The residue that gives this site its character is a valine at the end of a helix, just where the chain turns into a loop. It belongs to DinB, a damage-inducible protein from Cyanobacteriota, and it offers a small greasy surface with polar and acidic neighbors around it. The binder is a nanobody, a single antibody domain that reaches its target mainly through three variable loops, CDR1 to CDR3.

Target, DinB: MITPIFLETMALYNKWQNENLFAICDELDDYQLHLSRGMFFDSILKTLNHIISVDEAIHSFIHTKNPPKLDLTFVPYPSYGELKSARSEFDENLVVESQVYLQNWLDEVFEFWSAKLNRNRKVPRSFYYVQMFNHQTHHRSQITTELHKMGIDYGNTDLPYNPYYEF
Starting nanobody: QVQLVESGGGLVQAGGSLRLSCAASGFKNDILLSRWYRQAPGKEREWVAAIRNDGGRTYYADSVKGRFTISRDNAKNTVYLQMNSLKPEDTAVYYCNVREASSDGGYEDYWGQGTQVTVSA

Predicted starting complex, target first:
Amino acid sequence: MITPIFLETMALYNKWQNENLFAICDELDDYQLHLSRGMFFDSILKTLNHIISVDEAIHSFIHTKNPPKLDLTFVPYPSYGELKSARSEFDENLVVESQVYLQNWLDEVFEFWSAKLNRNRKVPRSFYYVQMFNHQTHHRSQITTELHKMGIDYGNTDLPYNPYYEF
Amino acid sequence: QVQLVESGGGLVQAGGSLRLSCAASGFKNDILLSRWYRQAPGKEREWVAAIRNDGGRTYYADSVKGRFTISRDNAKNTVYLQMNSLKPEDTAVYYCNVREASSDGGYEDYWGQGTQVTVSA
């Protein structure tokens, strides 16, 4: 069972990690952000855009139950300034979202027909929240790998050190 | 002792308005977040609206966005829910919830007893 407190914990973790990452990206120039680095999505900027594009698609599906139109080549925020603003707004909204919904919201089962798999899929809404968290962590690790190669200290990524998590 | 007392519920015709109040007392620490929930007969409790104490930013469930307004009067330590353009599907017991900061770095959630809202066709 995925609980509201787990959702809140991960929303706060993602916010913390994205703030750290964007603080570093603020010190990179456009050349460094756009540079082709052999990453799966080519550059740091494109990888950051991929993360939030998928976040927005999953979030829309969570709230509307309409299957998302996902284009993996889509770059919703080609300007770094717009990307940073969108990232910050999304993270703040997700934290509030994690603080207001009850267990029954998370447990609601989504069912839709998958033409690709030729069958119905049944998963609780909470699985889409967890997918969003896992997907963010996966792609952030691709960026922190590049930062390491550049000699940049990307800081602490360990959940127990999250400054937003209070006991 | 912490107390949350909801009031302002009642019977109203569709298209009408009601204003709910949630009077809070007995808190020793900062209130972080105030929320309204509702539970219709035979359904599970669902979130309606929230207001943050810092800066007063408000949030709404899609089903009530544009019709309901949450607000807070700090002098009266009271949270309000203004409900306009009411529909029969808004019929429910409405519950206030307040999140108080804890002295040990966490928080505590408190629930009121609820107030009935009935919207007739």
């Amino acid at each position: 069972m995925i609980t509201p407190i787990f959702l809140e914990t991960m929303a706060l973790y993602n916010k913390w990690q994205n703030e750290n990452l964007f603080a570093i990206c603020d010190e990179l120039d456009d050349y460094q952000l756009h540079l082709s680095r052999g990453m799966f999505f080519d550059s740091i900027l494109k990888t950051l855009n991929h993360i939030i594009s998928v976040d927005e698609a999953i979030h829309s599906f969570i709230h509307t139950k309409n299957p998302p139109k996902l284009d993996l080549t889509f770059v919703p925020y080609p300007s770094y300034g717009e990307l940073k603003s969108a990232r910050s707004e999304f993270d703040e909204n997700l934290v509030v979202e994690s603080q207001v919904y009850l267990q029954n919201w998370l447990d609601e089962v989504f069912e839709f027909w998958s033409a690709k798999l030729n069958r119905n899929r049944k998963v609780p809404r909470s699985f889409y929240y967890v997918q969003m968290f896992n997907h963010q962590t996966h792609h952030r690790s691709q960026i922190t790998t590049e930062l390491h190669k550049m000699g940049i200290d990307y800081g602490n990524t360990d959940l127990p050190y999250n400054p937003y998590y209070e006991f | 002792q912490v107390q949350l007392v909801e009031s302002g519920g009642g019977l109203v015709q569709a298209g009408g308005s009601l204003r709910l109040s949630c009077a809070a007392s007995g808190f020793k620490n900062d209130i972080l977040l105030s929320r309204w929930y509702r539970q219709a007969p035979g359904k599970e409790r669902e979130w309606v609206a929230a207001i943050r104490n810092d800066g007063g930013r408000t949030y709404y469930a899609d089903s009530v966005k544009g019709r309901f307004t949450i607000s807070r009067d700090n002098a009266k330590n009271t949270v309000y829910l203004q409900m306009n353009s009411l529909k029969p599907e808004d019929t429910a017991v409405y519950y206030c919830n307040v999140r108080e900061a804890s002295s040990d770095g966490g928080y505590e959630d408190y629930w009121g007893q609820g107030t009935q809202v009935t919207v007739s066709a």

Residues are numbered sequentially along each chain shown, not by an antibody scheme. The valine is the target's Val100. In the starting model, the binder's Tyr37 and Trp47 (both framework) and Arg35 (CDR1) all rest against it. The side chains of Arg35 and Tyr37 also hydrogen-bond to the target's backbone, at Gln99 and Val100 respectively. Further along, framework Glu44 bonds to the target's Asn104, and framework Arg45 lies on Leu102. On the helix side, Tyr59 in CDR2 covers Val96. In CDR3, Arg99 forms a salt bridge with the target's Glu8, and Tyr107 hydrogen-bonds to the same residue. The structures and the binding verdicts here all come from computation; nothing has been measured.

We begin in CDR3 with Ala101Lys. The alanine has no lasting contact with the target, so the swap puts a long, positively charged side chain where a tiny one was. This candidate is predicted to bind better than the starting design, and it becomes the parent sequence. Lys101 itself makes no lasting contact either, but nearby Gly106 gains a backbone-to-backbone hydrogen bond with the target's Glu166. A positive charge may suit a surface that includes Glu8 and Glu166, though the contacts don't prove it.

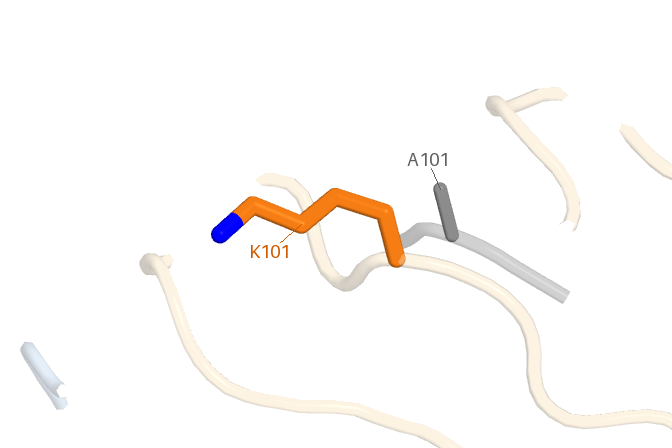
Ala101Lys, with the old side chain in gray and the new one in orange; no target residue lies close enough to be drawn. Each close-up shows one of several predicted models, with close polar atoms joined by dashes; a bond that most other predictions lack is treated as absent in the text.

The next candidate pairs Arg52Gln in CDR2 with Arg99Ser in CDR3. In the parent sequence, each arginine forms a salt bridge: Arg52 with the target's Glu92, Arg99 with Glu8. The pair is predicted to bind worse, and the parent sequence stands. Gln52 only grazes Glu92 and Val96, Ser99 reaches nothing, and the Gly106 bond to Glu166 disappears. Losing two positive charges opposite acidic residues is a likely reason, but the two swaps can't be separated.

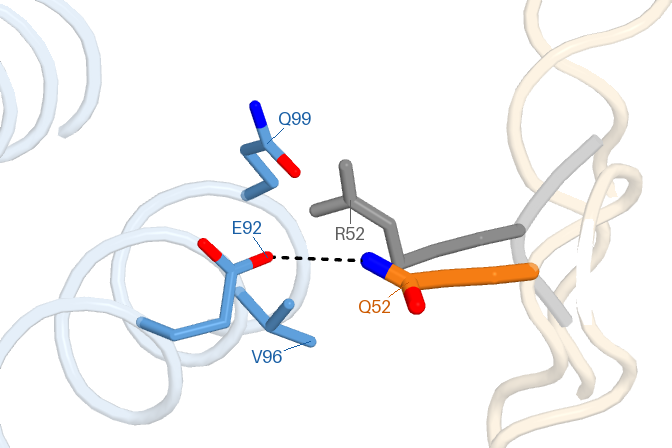
Arg52Gln beside the target's Glu92, Val96 and Gln99.

Leu33Val and Gly105Pro come together. Leu33, in CDR1, lies against the target's Gln99, while Gly105, in CDR3, just brushes Glu166. This time the prediction is much worse binding, so neither swap is kept. The model no longer settles on a reliable placement, which leaves no new contacts to read. Proline stiffens a backbone that glycine leaves flexible, and that may disturb CDR3, but the valine could share the blame.

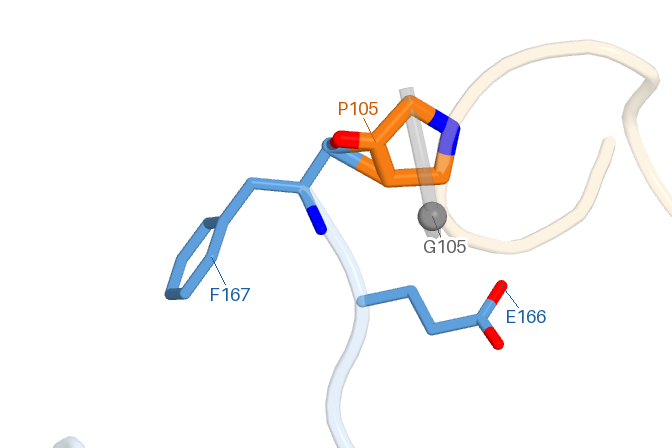
Gly105Pro near the target's Glu166 and Phe167.

Tyr59Val is a single swap in CDR2, and it trades the aromatic ring over the target's Val96 for a small aliphatic side chain. The candidate is predicted to bind worse and is set aside. Val59 still touches Val96 and also reaches Glu97, and the binder's Arg52 and Arg57 pick up contacts nearby. But Trp47 loses Tyr101, Tyr107 loses its bond to Glu8, and Gly106 loses Glu166. Valine probably covers too little surface to replace the ring.

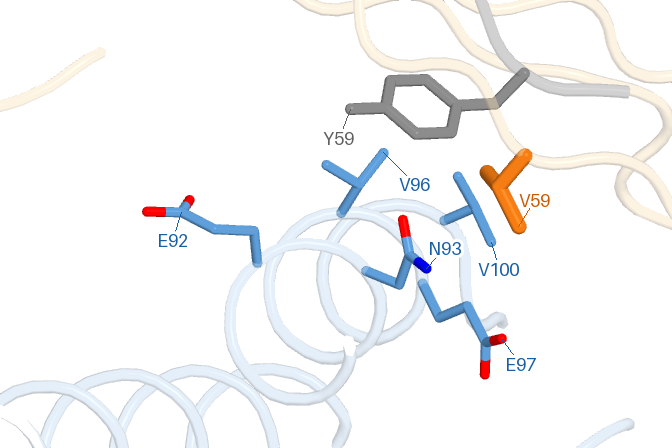
Tyr59Val near the target's Glu92, Asn93, Val96, Glu97 and Val100.

Next come Leu32Asp in CDR1 and Asp104Ser in CDR3. Leu32 has no lasting contact, and Asp104 merely skims the target's Phe167. Together they are predicted to bind better, and both carry forward into a new parent sequence. The contacts don't explain why: Asp32 just grazes Gln99, Ser104 holds nothing steadily, and Tyr107 even loses its hydrogen bond to Glu8. Nor can we say which swap helps.

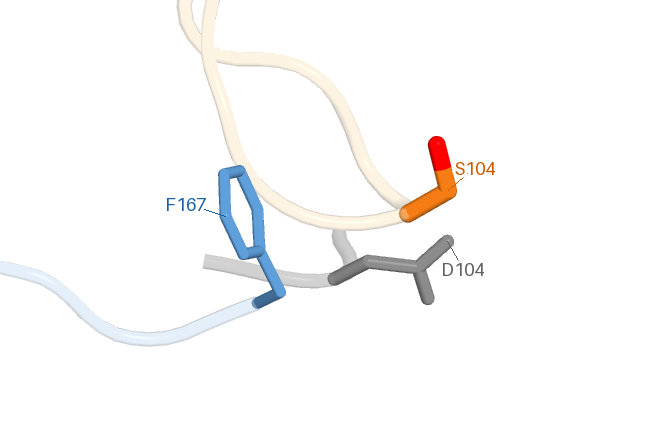
Asp104Ser near the target's Phe167.

Leu33His returns to CDR1, where the leucine now makes light contact with the target's Gln99 and Val100. On its own, this swap is predicted to bind far worse, and the parent sequence is unchanged. His33 does gain a hydrogen bond to Gln99. In exchange, Arg35 comes away from Val100, and Arg52 loses its own bond to Gln99. A polar ring seems a poor stand-in for a greasy chain here, and one new bond doesn't make up the difference.

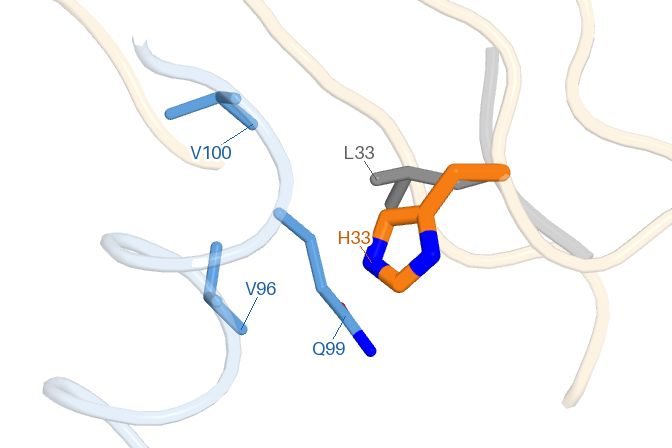
Leu33His near the target's Val96, Gln99 and Val100.

Leu33Met, joined by Gly55Asn in CDR2, tests a gentler change at the same place. Leu33 has the same light contacts as before, and Gly55 touches nothing. The prediction barely moves, so the parent sequence stays. Met33 skims Val96, Gln99 and Val100, while Asn55 remains out of reach. Methionine is also greasy and similar in size to leucine, which probably explains the tie.

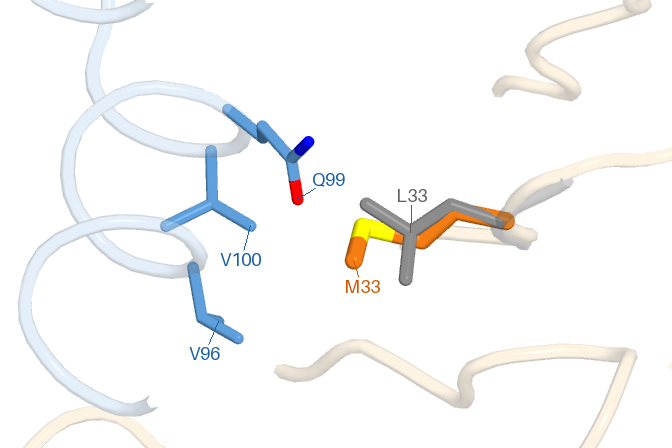
Leu33Met near the target's Val96, Gln99 and Val100.

Arg52Lys plus Arg57Lys keeps the charge at two CDR2 positions. In the current parent sequence, Arg52 hydrogen-bonds to the target's Gln99, and Arg57 lightly touches Glu92. Predicted binding is about level, and the swaps are not adopted. Lys52 gives up the bond for glancing contacts with Val95, Val96 and Gln99, and Lys57 still brushes Glu92. The preserved positive charge may be what keeps things even.

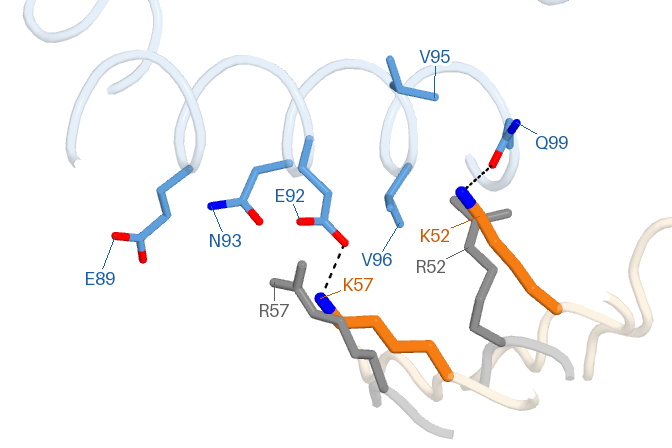
Arg52Lys and Arg57Lys near the target's Glu89, Glu92, Asn93, Val95, Val96 and Gln99.

Tyr59Met and Arg99Thr alter two established contacts at once: the ring over the target's Val96, and the arginine that pairs with Glu8 and lies along Gln99. The combination is predicted to bind much worse, and is dropped. The model finds no dependable placement, so the contacts can't say more. Threonine has no charge to offer Glu8, a plausible part of the loss.

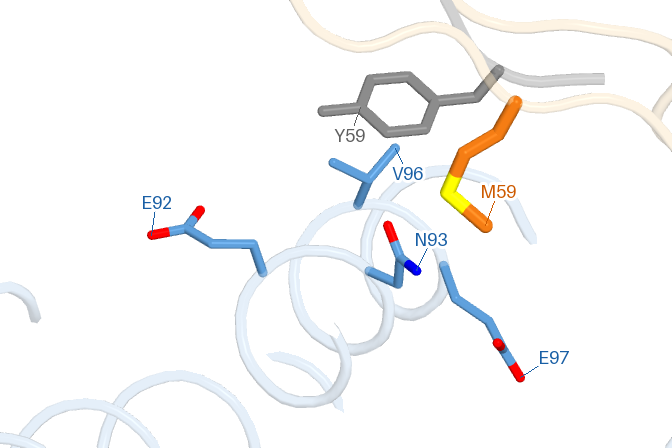
Tyr59Met near the target's Glu92, Asn93, Val96 and Glu97.

Tyr59Leu and Arg99Gln revisit the same two positions, with a different greasy chain and a longer polar one. Both old contacts are again at stake. Once more, binding is predicted to be far worse, and the parent sequence holds. No trustworthy placement emerges here either. Glutamine is polar but uncharged, so it can't restore the salt bridge with Glu8, though Leu59 may matter just as much.

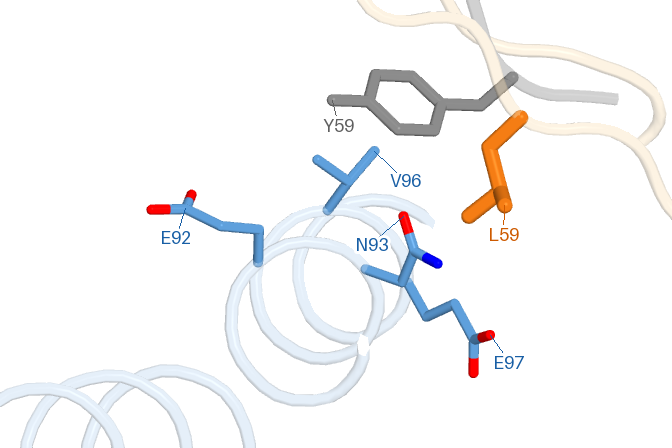
Tyr59Leu near the target's Glu92, Asn93, Val96 and Glu97.

Gly105Trp puts the largest side chain where there was none. The glycine only brushes the target's Glu166 and Phe167. Despite the size of the change, predicted binding stays about the same, and glycine is retained. Trp105 settles against Tyr165 and Phe167, and the binder's Tyr107 also reaches Phe167. These are sensible aromatic contacts, yet they bring no predicted gain, and the model doesn't show why.

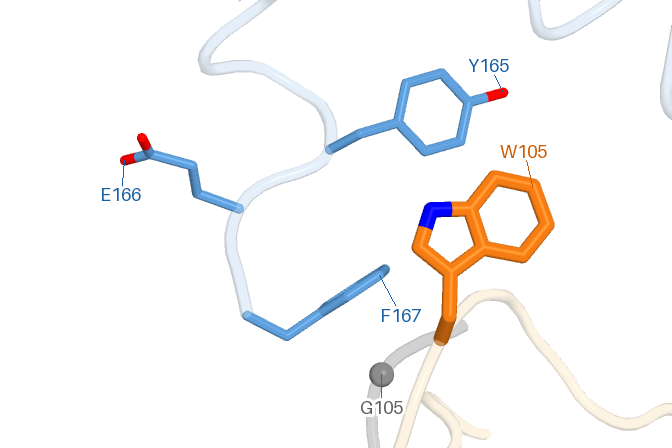
Gly105Trp near the target's Tyr165, Glu166 and Phe167.

Arg57Leu and Tyr59Ile remove a charge and a ring from CDR2. Arg57 has only a light contact with the target's Glu92, and Tyr59 covers Val96. The pair is predicted to bind worse and goes no further. Ile59 still rests on Val96, but Leu57 touches nothing. Lys101 now bonds to the backbone of Glu166 and meets Phe167, and Tyr107 reaches Ile5, while Arg35 leaves Val100 and Trp47 leaves Tyr101. A likely reading is that contacts at the edge don't repay losses at the center.

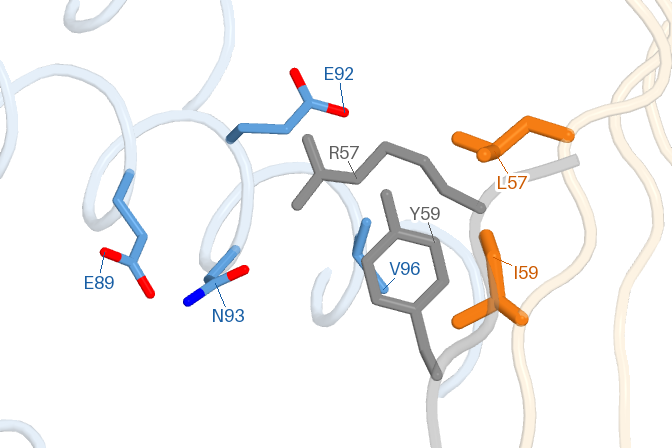
Tyr59Ile and Arg57Leu near the target's Glu89, Glu92, Asn93 and Val96.

Tyr59Phe comes with Arg99Ile. Phenylalanine keeps the ring over the target's Val96 and drops only the hydroxyl, while isoleucine gives up the charge facing Glu8. The result is predicted to bind much worse, so the parent sequence remains. Phe59 does stay on Val96, and Arg57 gains a hydrogen bond to Asn93, but Ile99 merely grazes Gln99. The lost salt bridge is the clearest change and a reasonable suspect, though the missing hydroxyl isn't ruled out.

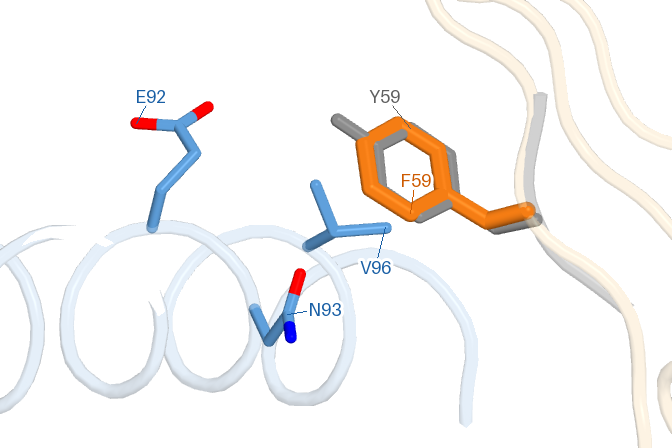
Tyr59Phe near the target's Glu92, Asn93 and Val96.

Arg52Tyr and Arg57Lys go back to the CDR2 arginines. Arg52 bonds to the target's Gln99, and Arg57 lightly touches Glu92. This candidate is predicted to bind better, and both swaps enter the parent sequence. Tyr52 keeps a hydrogen bond to Gln99 and also lies against Gln99 and Val96, whereas Lys57 has no lasting contact. A tyrosine can be greasy and polar at once, which fits this spot. Lys57 gave no gain when paired with Lys52, so Tyr52 is the likelier source, though it is never tested alone.

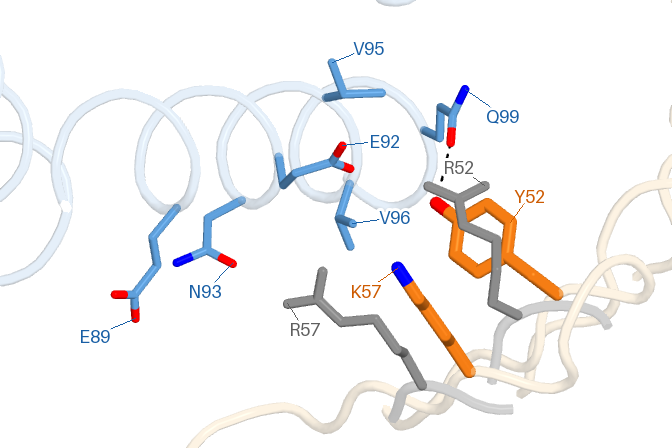
Arg52Tyr and Arg57Lys near the target's Glu89, Glu92, Asn93, Val95, Val96 and Gln99.

Leu33Gln and Ser104Ile follow. Leu33 lies against the target's Gln99, and Ser104 skims Phe167. Together they are predicted to bind worse, and neither is kept. Gln33 forms a hydrogen bond with Gln99, Ile104 still only skims Phe167, and Arg35 again loses Val100. As with histidine, a polar side chain at 33 gains a bond while the contact with Val100 suffers, although Ile104 may contribute.

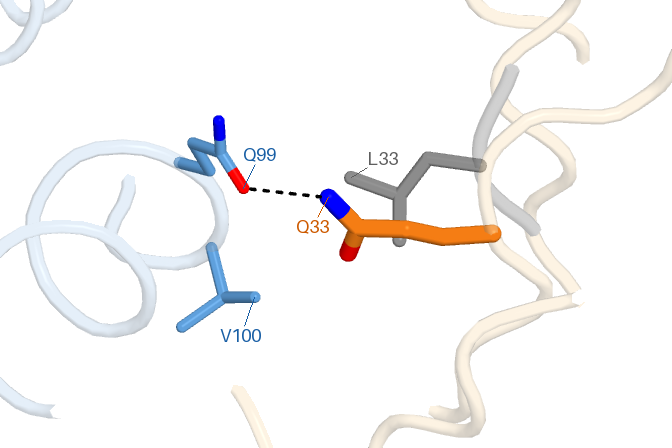
Leu33Gln near the target's Gln99 and Val100.

Tyr52Arg and Tyr59Trp change both CDR2 tyrosines. Tyr52 lies on the target's Val96 and Gln99 and bonds to Gln99; Tyr59 covers Val96. The candidate is predicted to bind worse, and the parent sequence keeps its tyrosines. Arg52 retains the bond to Gln99 but not the broader contact, while Trp59 stays on Val96 and adds a hydrogen bond to Asn93. Losing the ring at 52 may explain the drop, but the tryptophan's share is unknown.

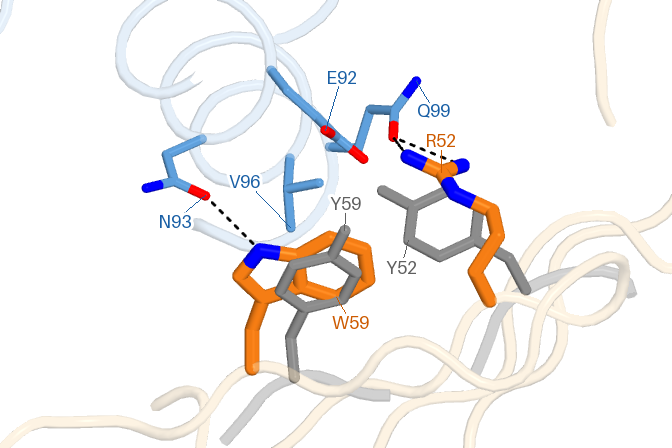
Tyr52Arg and Tyr59Trp near the target's Glu92, Asn93, Val96 and Gln99.

That leaves the parent sequence from Arg52Tyr + Arg57Lys as the best overall. It differs from the start by those two swaps plus Ala101Lys, Leu32Asp and Asp104Ser, and it is predicted to bind far better than the starting design, with a confidently modelled interface.

Best design: QVQLVESGGGLVQAGGSLRLSCAASGFKNDIDLSRWYRQAPGKEREWVAAIYNDGGKTYYADSVKGRFTISRDNAKNTVYLQMNSLKPEDTAVYYCNVREKSSSGGYEDYWGQGTQVTVSA

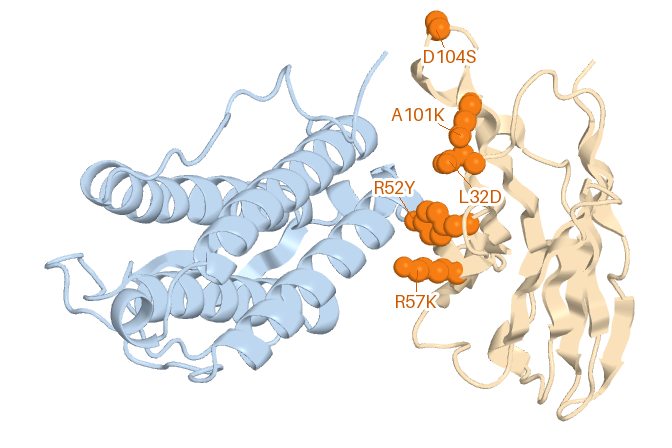
The whole complex, with DinB in pale blue, the nanobody in pale orange, and the side chains that differ from the start as orange spheres.

What does this target want from a binder? The predictions favor a firm hold on Val100 and the loop after it, through Arg35, Tyr37, Glu44, Arg45 and Trp47, none of which is altered here. Position 33 favors a greasy side chain of leucine's size: methionine ties, histidine alone is much worse, and valine and glutamine fare badly in company. Position 59 favors tyrosine over Val96. Valine alone is worse, and every other replacement loses too, though always alongside a second swap. Position 52 seems to favor tyrosine, which meets both Val96 and Gln99. Position 99 appears to need arginine's positive charge opposite Glu8, since all four uncharged replacements sit in losing candidates, each with a partner. Avoid trading these central contacts for new ones at the edge: even a tryptophan against Phe167 earns nothing in the predictions.